# Side-chain substitutions in a minibinder against archaeal ACR

The surface of ACR covered by the binder consisted mostly of loops, with a short stretch of helix at one edge. It was rich in phenylalanine, with methionine, histidine and tyrosine close by. Against it lay a three-helix minibinder of 65 residues.

Target sequence: MIRNKTSKKVLARNLKHCHSAWAKGLGCMFTFSMKHALIFHFKKQAYADLHMFFVFHPIDVLWLDGKKRVVDLEKKLLPFTYRSARCKSKFVLEFEPGTIQKTRTKLGDLIYFANNA

Starting binder: MEELSRRSLRIIAEAVDEFFARMREARNAGEDGQPIFDEAMDALKARLPPSDWDAIMELAEEAAR

A model of the two together, with the target as the first chain:
């Protein structure tokens, strides 16, 4: 489960942790809907650019720092587009479109999710 | 999605493989990935039959609504 602790809303009930470069590269490629949220983990804070190459649905995106605070966000990132990172992050979370609006998620909000073992 | 020919599926697979290879090189060199993405899109459009490219882009446009 992923929660916005600041707005007290649930962002997603099901999630998948992605740690490897391979899993991060694939992301949502060749999918037509989100079945679960994705959490991308980076060992060090980095500029985490996103691509929508062969992704056939929009997504909502949160970039988080090491304290899991929202440092950047994108509503409805579109198929076959590229989104450069504006600042360094430790985690990138991908959700079905409309999630950011429904949860009233904003820059600086604190996000909770269980760490992957 | 409409059925794609074996040739078009091969073109897509090669484009994806080339894209990942170039993106990995850019990350290792600290270079911007935006031009690599733009070139991958241009190359895919140039190599695919126009009808297959149009079908893929129409599917993407429908998904964006």
């Amino acid at each position: 489960m992923i929660r916005n602790k600041t707005s007290k809303k649930v962002l997603a009930r099901n999630l998948k942790h992605c740690h490897s470069a391979w899993a991060k590269g694939l992301g949502c490629m060749f999918t037509f809907s989100m079945k679960h949220a994705l959490i991308f983990h980076f060992k060090k804070q980095a500029y985490a650019d996103l691509h929508m190459f062969f992704v056939f649905h929009p997504i909502d995106v949160l970039w988080l720092d090491g304290k899991k605070r929202v440092v950047d966000l994108e509503k409805k990132l579109l198929p076959f587009t590229y989104r450069s990172a504006r600042c360094k992050s430790k985690f990138v979370l991908e959700f079905e479109p409309g999630t950011i609006q429904k949860t009233r998620t904003k820059l600086g909000d604190l996000i909770y999710f269980a760490n992957n073992a | 999605m409409e059925e794609l020919s074996r040739r078009s599926l091969r073109i897509i697979a090669e484009a994806v493989d080339e894209f990942f290879a170039r993106m990995r090189e850019a990350r290792n060199a600290g270079e911007d990935g935006q031009p690599i993405f733009d070139e991958a899109m241009d190359a895919l459009k140039a190599r695919l039959p126009p009808s297959d490219w149009d079908a893929i882009m129409e599917l993407a446009e429908e998904a964006a609504r």

Every structure and binding outcome described here was predicted by computation, and none was measured. Each step altered the baseline, the best design up to that point. All substitutions were in the binder, and residues of ACR are marked as the target's.

## Step 1

Upon Met1Leu, Phe20Leu, Gln34Arg and Asp38Asn, the complex was predicted to form more readily. Gln34, in helix 2, had simply rested against target Tyr82. Arg34 kept that contact and added hydrogen bonds to Tyr82, including its backbone, and to target Ser84. Leu1 retained target Phe32 and Phe56, while Leu20, in helix 1, kept target Gly25 but gave up Leu26 and Met29. Position 38 had no lasting contact. The hydrogen bonds offered a plausible explanation, although no substitution was isolated. All four entered the baseline.

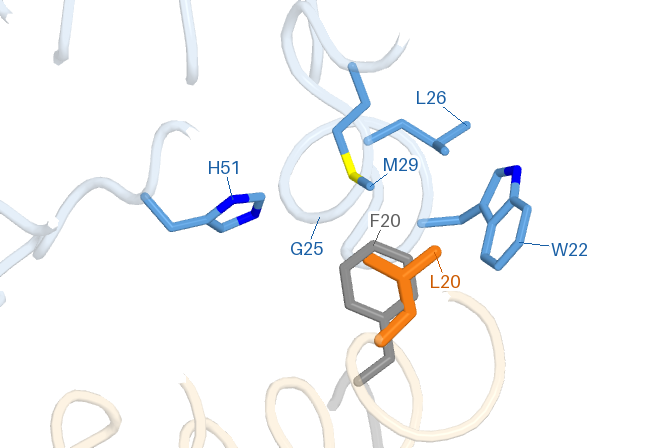
Phe20Leu beside target Trp22, Gly25, Leu26, Met29 and His51, with the old side chain gray, the new one orange and the target blue. These views use one predicted model apiece and draw its polar contacts as dashes; the text follows the consensus of the predictions, so the two can differ.

## Step 2

The variant with Ile12Pro, Asp32Gly, Asn38Asp and Ile56Val was judged a severely impaired binder in the prediction. Proline, which lacks the amide hydrogen that a helix needs, lost the contacts of Ile12 with target Phe30 and Phe54. The shorter Val56, in helix 3, also lost Phe54. Any relief from removing Asp32, near the like-charged target Asp49, was evidently outweighed. The baseline stood.

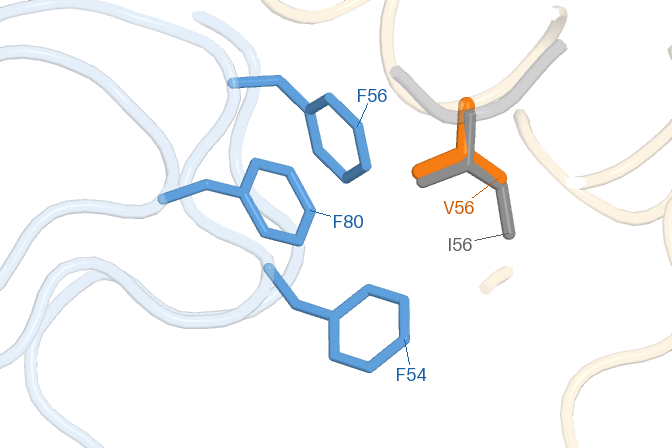
Ile56Val with target Phe54, Phe56 and Phe80.

## Step 3

With Leu20Val, Arg24Val, Gly33Tyr and Ala64Gln, the modelled interface bound far worse, and the binder could not be placed reliably. Gly33 had lain just within reach of target Asp49 and Tyr82, where a ring may not have fitted. Ala64 had formed a backbone hydrogen bond to target Lys76, and Leu20 had touched target Gly25. The cause remained unresolved, and nothing was retained.

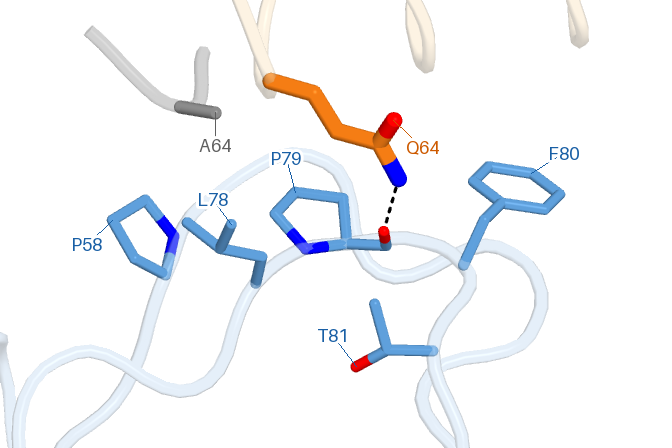
Ala64Gln with target Pro58, Leu78, Pro79, Phe80 and Thr81.

## Step 4

Predicted binding by the Val16Ile, Phe19Thr, Gly33Val and Met41Val variant trailed the baseline by a wide margin. No dependable arrangement emerged. In the baseline, Val16 met target Met29, Phe30 and Phe54, Phe19 met target His51 and Phe53, and Met41 met target Phe53 and Phe80. Short, branched replacements at 19 and 41 may have left Phe53 poorly covered. The variant was discarded.

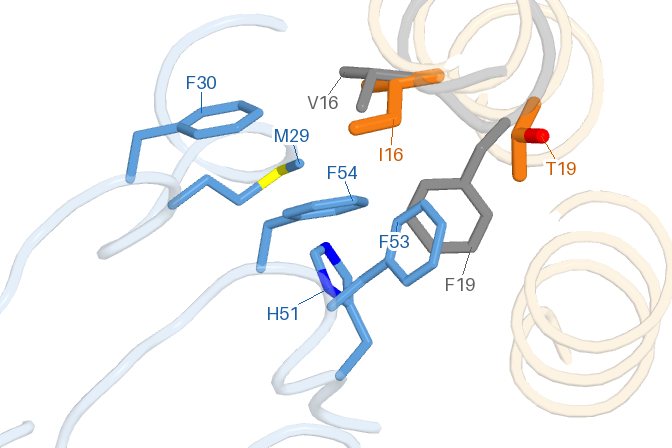
Val16Ile and Phe19Thr, overlaid on the earlier pose, with target Met29, Phe30, His51, Phe53 and Phe54.

## Step 5

For Leu1Arg, Phe19Tyr, Ala40Val and Leu44Tyr, the computed outcome was strongly negative, and the binder's position was uncertain. Phe19, Ala40 and Leu44 had all bordered target Phe53, so enlarging them together may have crowded that ring. Arg1 also brought charge to a position that had faced two target phenylalanines. The baseline was kept.

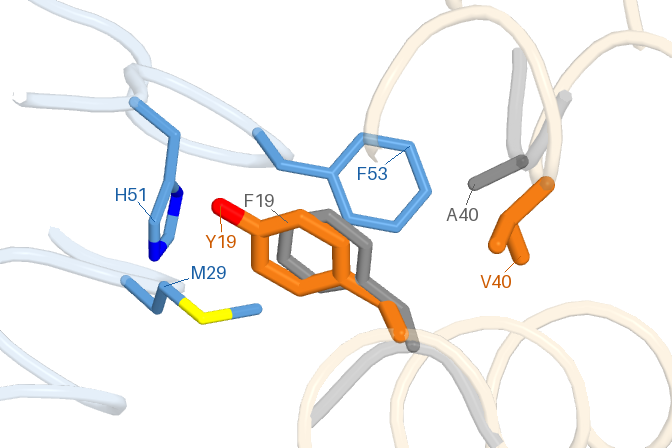
Phe19Tyr and Ala40Val, overlaid on the earlier pose, with target Met29, His51 and Phe53.

## Step 6

The prediction placed Arg24Ala with Ala60Thr far below the baseline. Position 24 had no stable target contact in either form. Ala60, in helix 3, had touched only target Phe80, whereas threonine also reached Phe56 and Pro79. However, Ile12, Ile56 and Ala63 each lost an aromatic partner, suggesting that the bulkier, polar residue disturbed the fit. Neither substitution was kept.

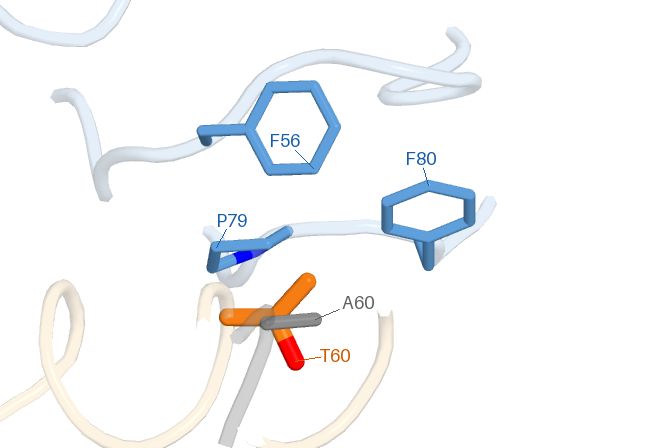
Ala60Thr with target Phe56, Pro79 and Phe80.

## Step 7

Upon Arg22Lys, Ile56Val, Leu59Ala and Arg65Gln, the complex was expected to form less readily. Val56 held target Phe80 but lost Phe54 and Phe56, and Ala59 lost target Phe32. Positions 22 and 65 had little or no contact. Trimming two hydrophobic side chains probably loosened helix 3 against the rings, and the baseline remained.

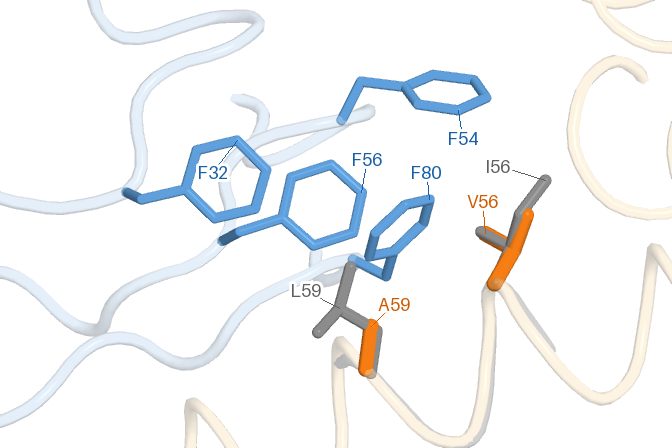
Ile56Val and Leu59Ala with target Phe32, Phe54, Phe56 and Phe80.

## Step 8

Phe19Val, Arg34Phe, Ala40Leu and Met41Thr gave a greatly impaired binder by prediction, with no trustworthy placement. Three of these positions had surrounded target Phe53, and Phe34 could not supply arginine's side-chain hydrogen bonds. Either disturbance might have sufficed. None was carried forward.

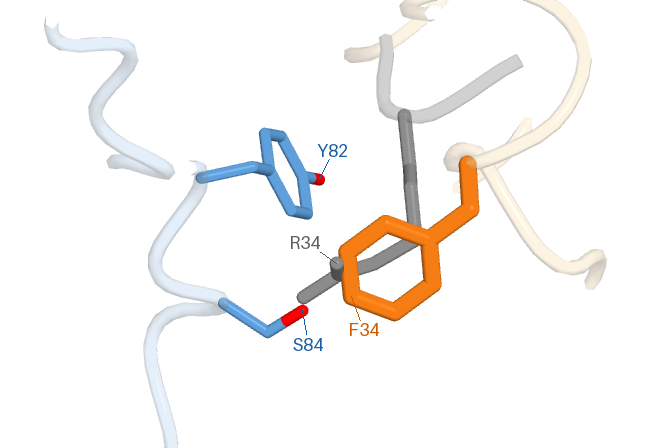
Arg34Phe with target Tyr82 and Ser84.

## Step 9

With Pro35Arg and Ile56Val, the interface was computed to bind worse. Position 35, in helix 2, stayed clear of the target. Val56 lost target Phe54, as in both earlier valine variants, and Ile12 lost target Phe30. Isoleucine's extra carbon seemed useful, although removing the proline could also have mattered. The baseline was unchanged.

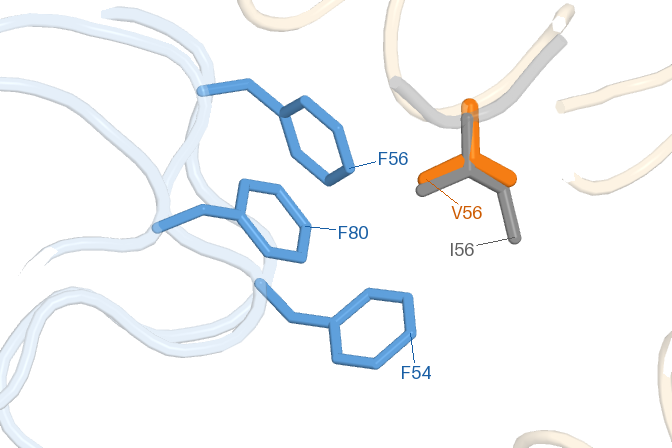
Ile56Val with target Phe54, Phe56 and Phe80.

## Step 10

Modelled binding by the Phe19Tyr and Arg34Gln variant fell far short of the baseline. Tyr19 kept its contacts with target His51 and Phe53 and gained a hydrogen bond to the histidine. Gln34 still touched target Tyr82 but lost the hydrogen bonds to it and to Ser84. This supported a role for arginine, without excluding a cost of burying the tyrosine hydroxyl. Both were rejected.

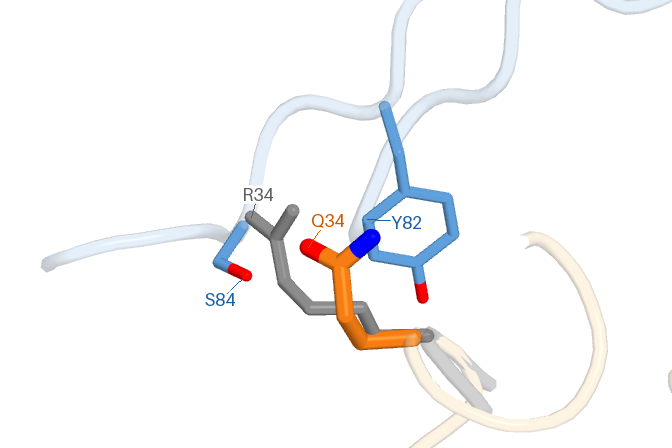
Arg34Gln with target Tyr82 and Ser84.

## Step 11

The computed effect of Val16Tyr with Gly33Val was strongly negative, and no reliable complex was obtained. Tyrosine may have been too large for the space among target Met29, Phe30 and Phe54. Equally, all three variants that replaced Gly33 had lost a defined placement, hinting at a need for its smallness or flexibility. The baseline stood.

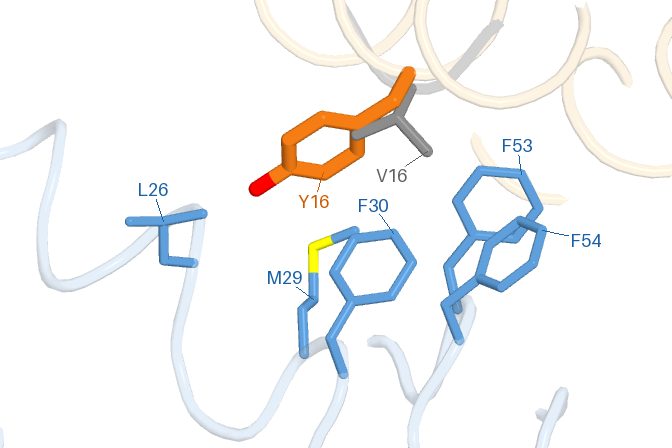
Val16Tyr, overlaid on the earlier pose, with target Leu26, Met29, Phe30, Phe53 and Phe54.

## Step 12

Ile12Phe, Met23Gln, Arg24Tyr and Arg34Asn put the design well below the baseline in predicted binding. Phe12 kept target Phe54 but lost Phe30, and the short Asn34 touched target Tyr82 without hydrogen bonding. Gln23 remained peripheral. New contacts from Tyr24 to target Ala21 and from Asp32 to target Ser84 apparently did not compensate. Nothing was adopted.

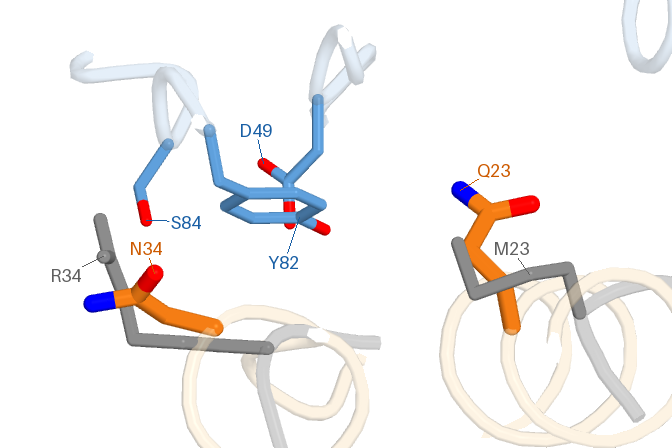
Arg34Asn and Met23Gln with target Asp49, Tyr82 and Ser84.

## Step 13

Upon Ile12Phe and Val16Leu, the modelled complex formed much less readily. Leu16 kept all of valine's partners, but Phe12 again lost target Phe30. In helix 3, Ile56 lost target Phe54 and Ala63 lost target Phe56. Extra bulk on successive turns of helix 1 may have shifted the bundle. The baseline was retained.

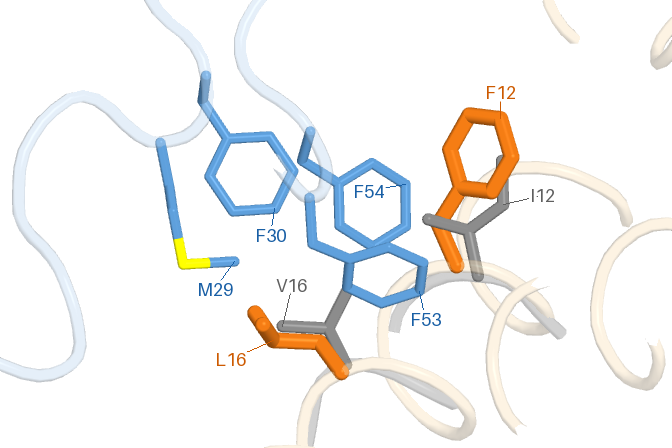
Val16Leu and Ile12Phe with target Met29, Phe30, Phe53 and Phe54.

## Step 14

The Leu20Glu, Arg24Trp, Asp32Met and Ile56Trp variant was predicted to be a heavily impaired binder. Trp56 kept only target Phe56, losing Phe54 and Phe80, so a larger side chain did not cover more of the site. Glu20 left target Gly25 and only grazed Met29, a hydrophobic setting ill suited to charge. Trp24 and Met32 found no lasting partner. All four were dropped.

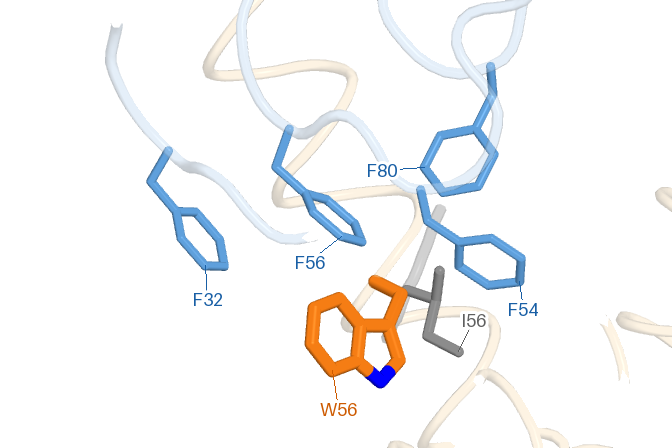
Ile56Trp with target Phe32, Phe54, Phe56 and Phe80.

## Step 15

With Ala55Lys and Ala63Gly, both in helix 3, the interface was predicted to bind better. Position 55 made no persistent contact before or after. Ala63 had pressed against target Phe56, whereas glycine only brushed Phe56, His57 and Pro58, and Ala64 gained target Pro79. Removing the methyl group may have let the helix end settle differently, but the contacts did not clearly explain the gain. Both substitutions joined the baseline.

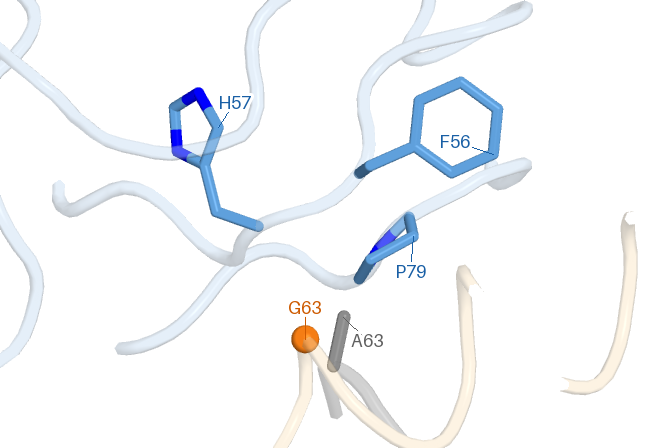
Ala63Gly with target Phe56, His57 and Pro79.

## Step 16

Predicted binding by the Val16Ala and Arg24Ala variant resembled that of the new baseline. Ala16 kept target Phe30 and Phe54, and Leu20 took over its contact with target Met29, although Ile56 lost Phe54. Position 16 thus appeared to tolerate shrinking. The tolerance of Ala24 here also pointed to Ala60Thr as the likelier cause in step 6. The baseline was not replaced.

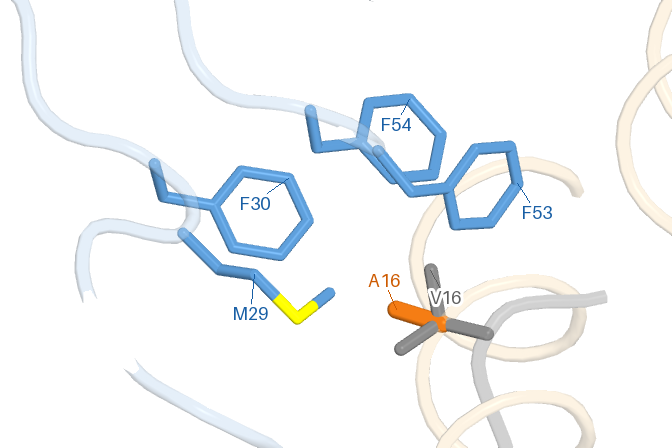
Val16Ala with target Met29, Phe30, Phe53 and Phe54.

## Step 17

For Phe19Trp with Arg34Phe, the computed outcome was sharply negative. Trp19 still met target His51 and Phe53, but Ala40 lost Phe53, perhaps displaced by the larger ring. Phe34 lay against target Tyr82 without any hydrogen bond, suggesting that aromatic contact alone was a poor replacement. Neither was kept.

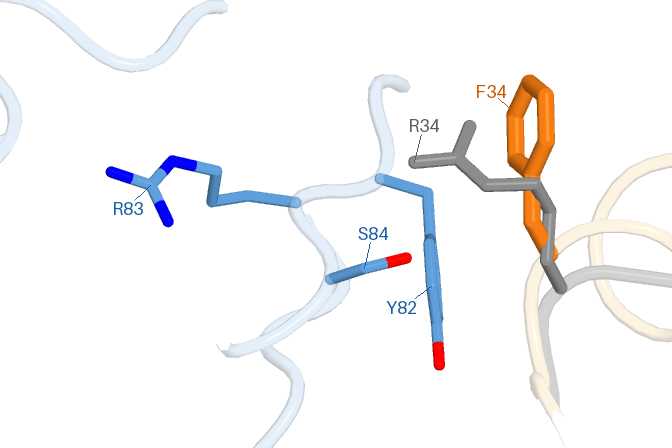
Arg34Phe with target Tyr82, Arg83 and Ser84.

## The resulting design

The best design was that of step 15, carrying Met1Leu, Phe20Leu, Gln34Arg, Asp38Asn, Ala55Lys and Ala63Gly. It was predicted to bind far better than the starting design, through a confidently modelled interface.

Final binder: LEELSRRSLRIIAEAVDEFLARMREARNAGEDGRPIFNEAMDALKARLPPSDWDKIMELAEEGAR

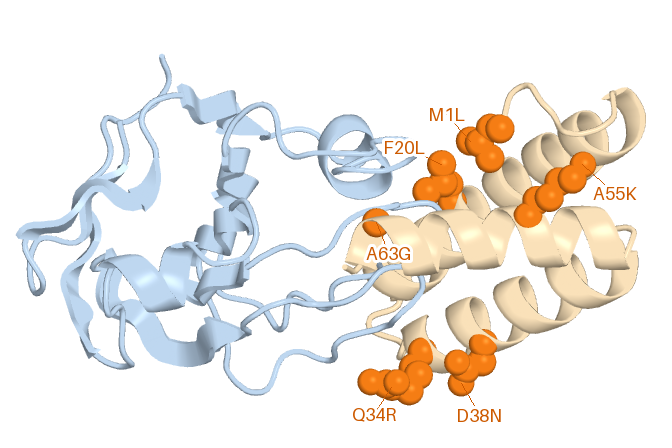
The whole final complex, with the target pale blue, the binder pale orange and side chains differing from the start as orange spheres.

## What the target required

The predictions favored closely fitted hydrophobic side chains around the target's aromatic rings. Binder Phe19, Phe37, Ala40, Met41 and Leu44 surrounded target Phe53, although Phe37 was never varied. Ile12 bridged target Phe30 and Phe54, Ile56 spanned target Phe54, Phe56 and Phe80, and Leu1 and Leu59 covered target Phe56. At the polar edge, arginine was preferred at 34, probably for its hydrogen bonds to target Tyr82 and Ser84.

Small residues were favored elsewhere: valine or alanine at 16, glycine at 33, alanine at 60 and, alongside Lys55, glycine at 63. The predictions argued against enlarging 16, 33 or 60, replacing Ile12, Phe19 or Arg34, and either shortening or enlarging Ile56. Because substitutions always came in groups, these preferences remained inferences.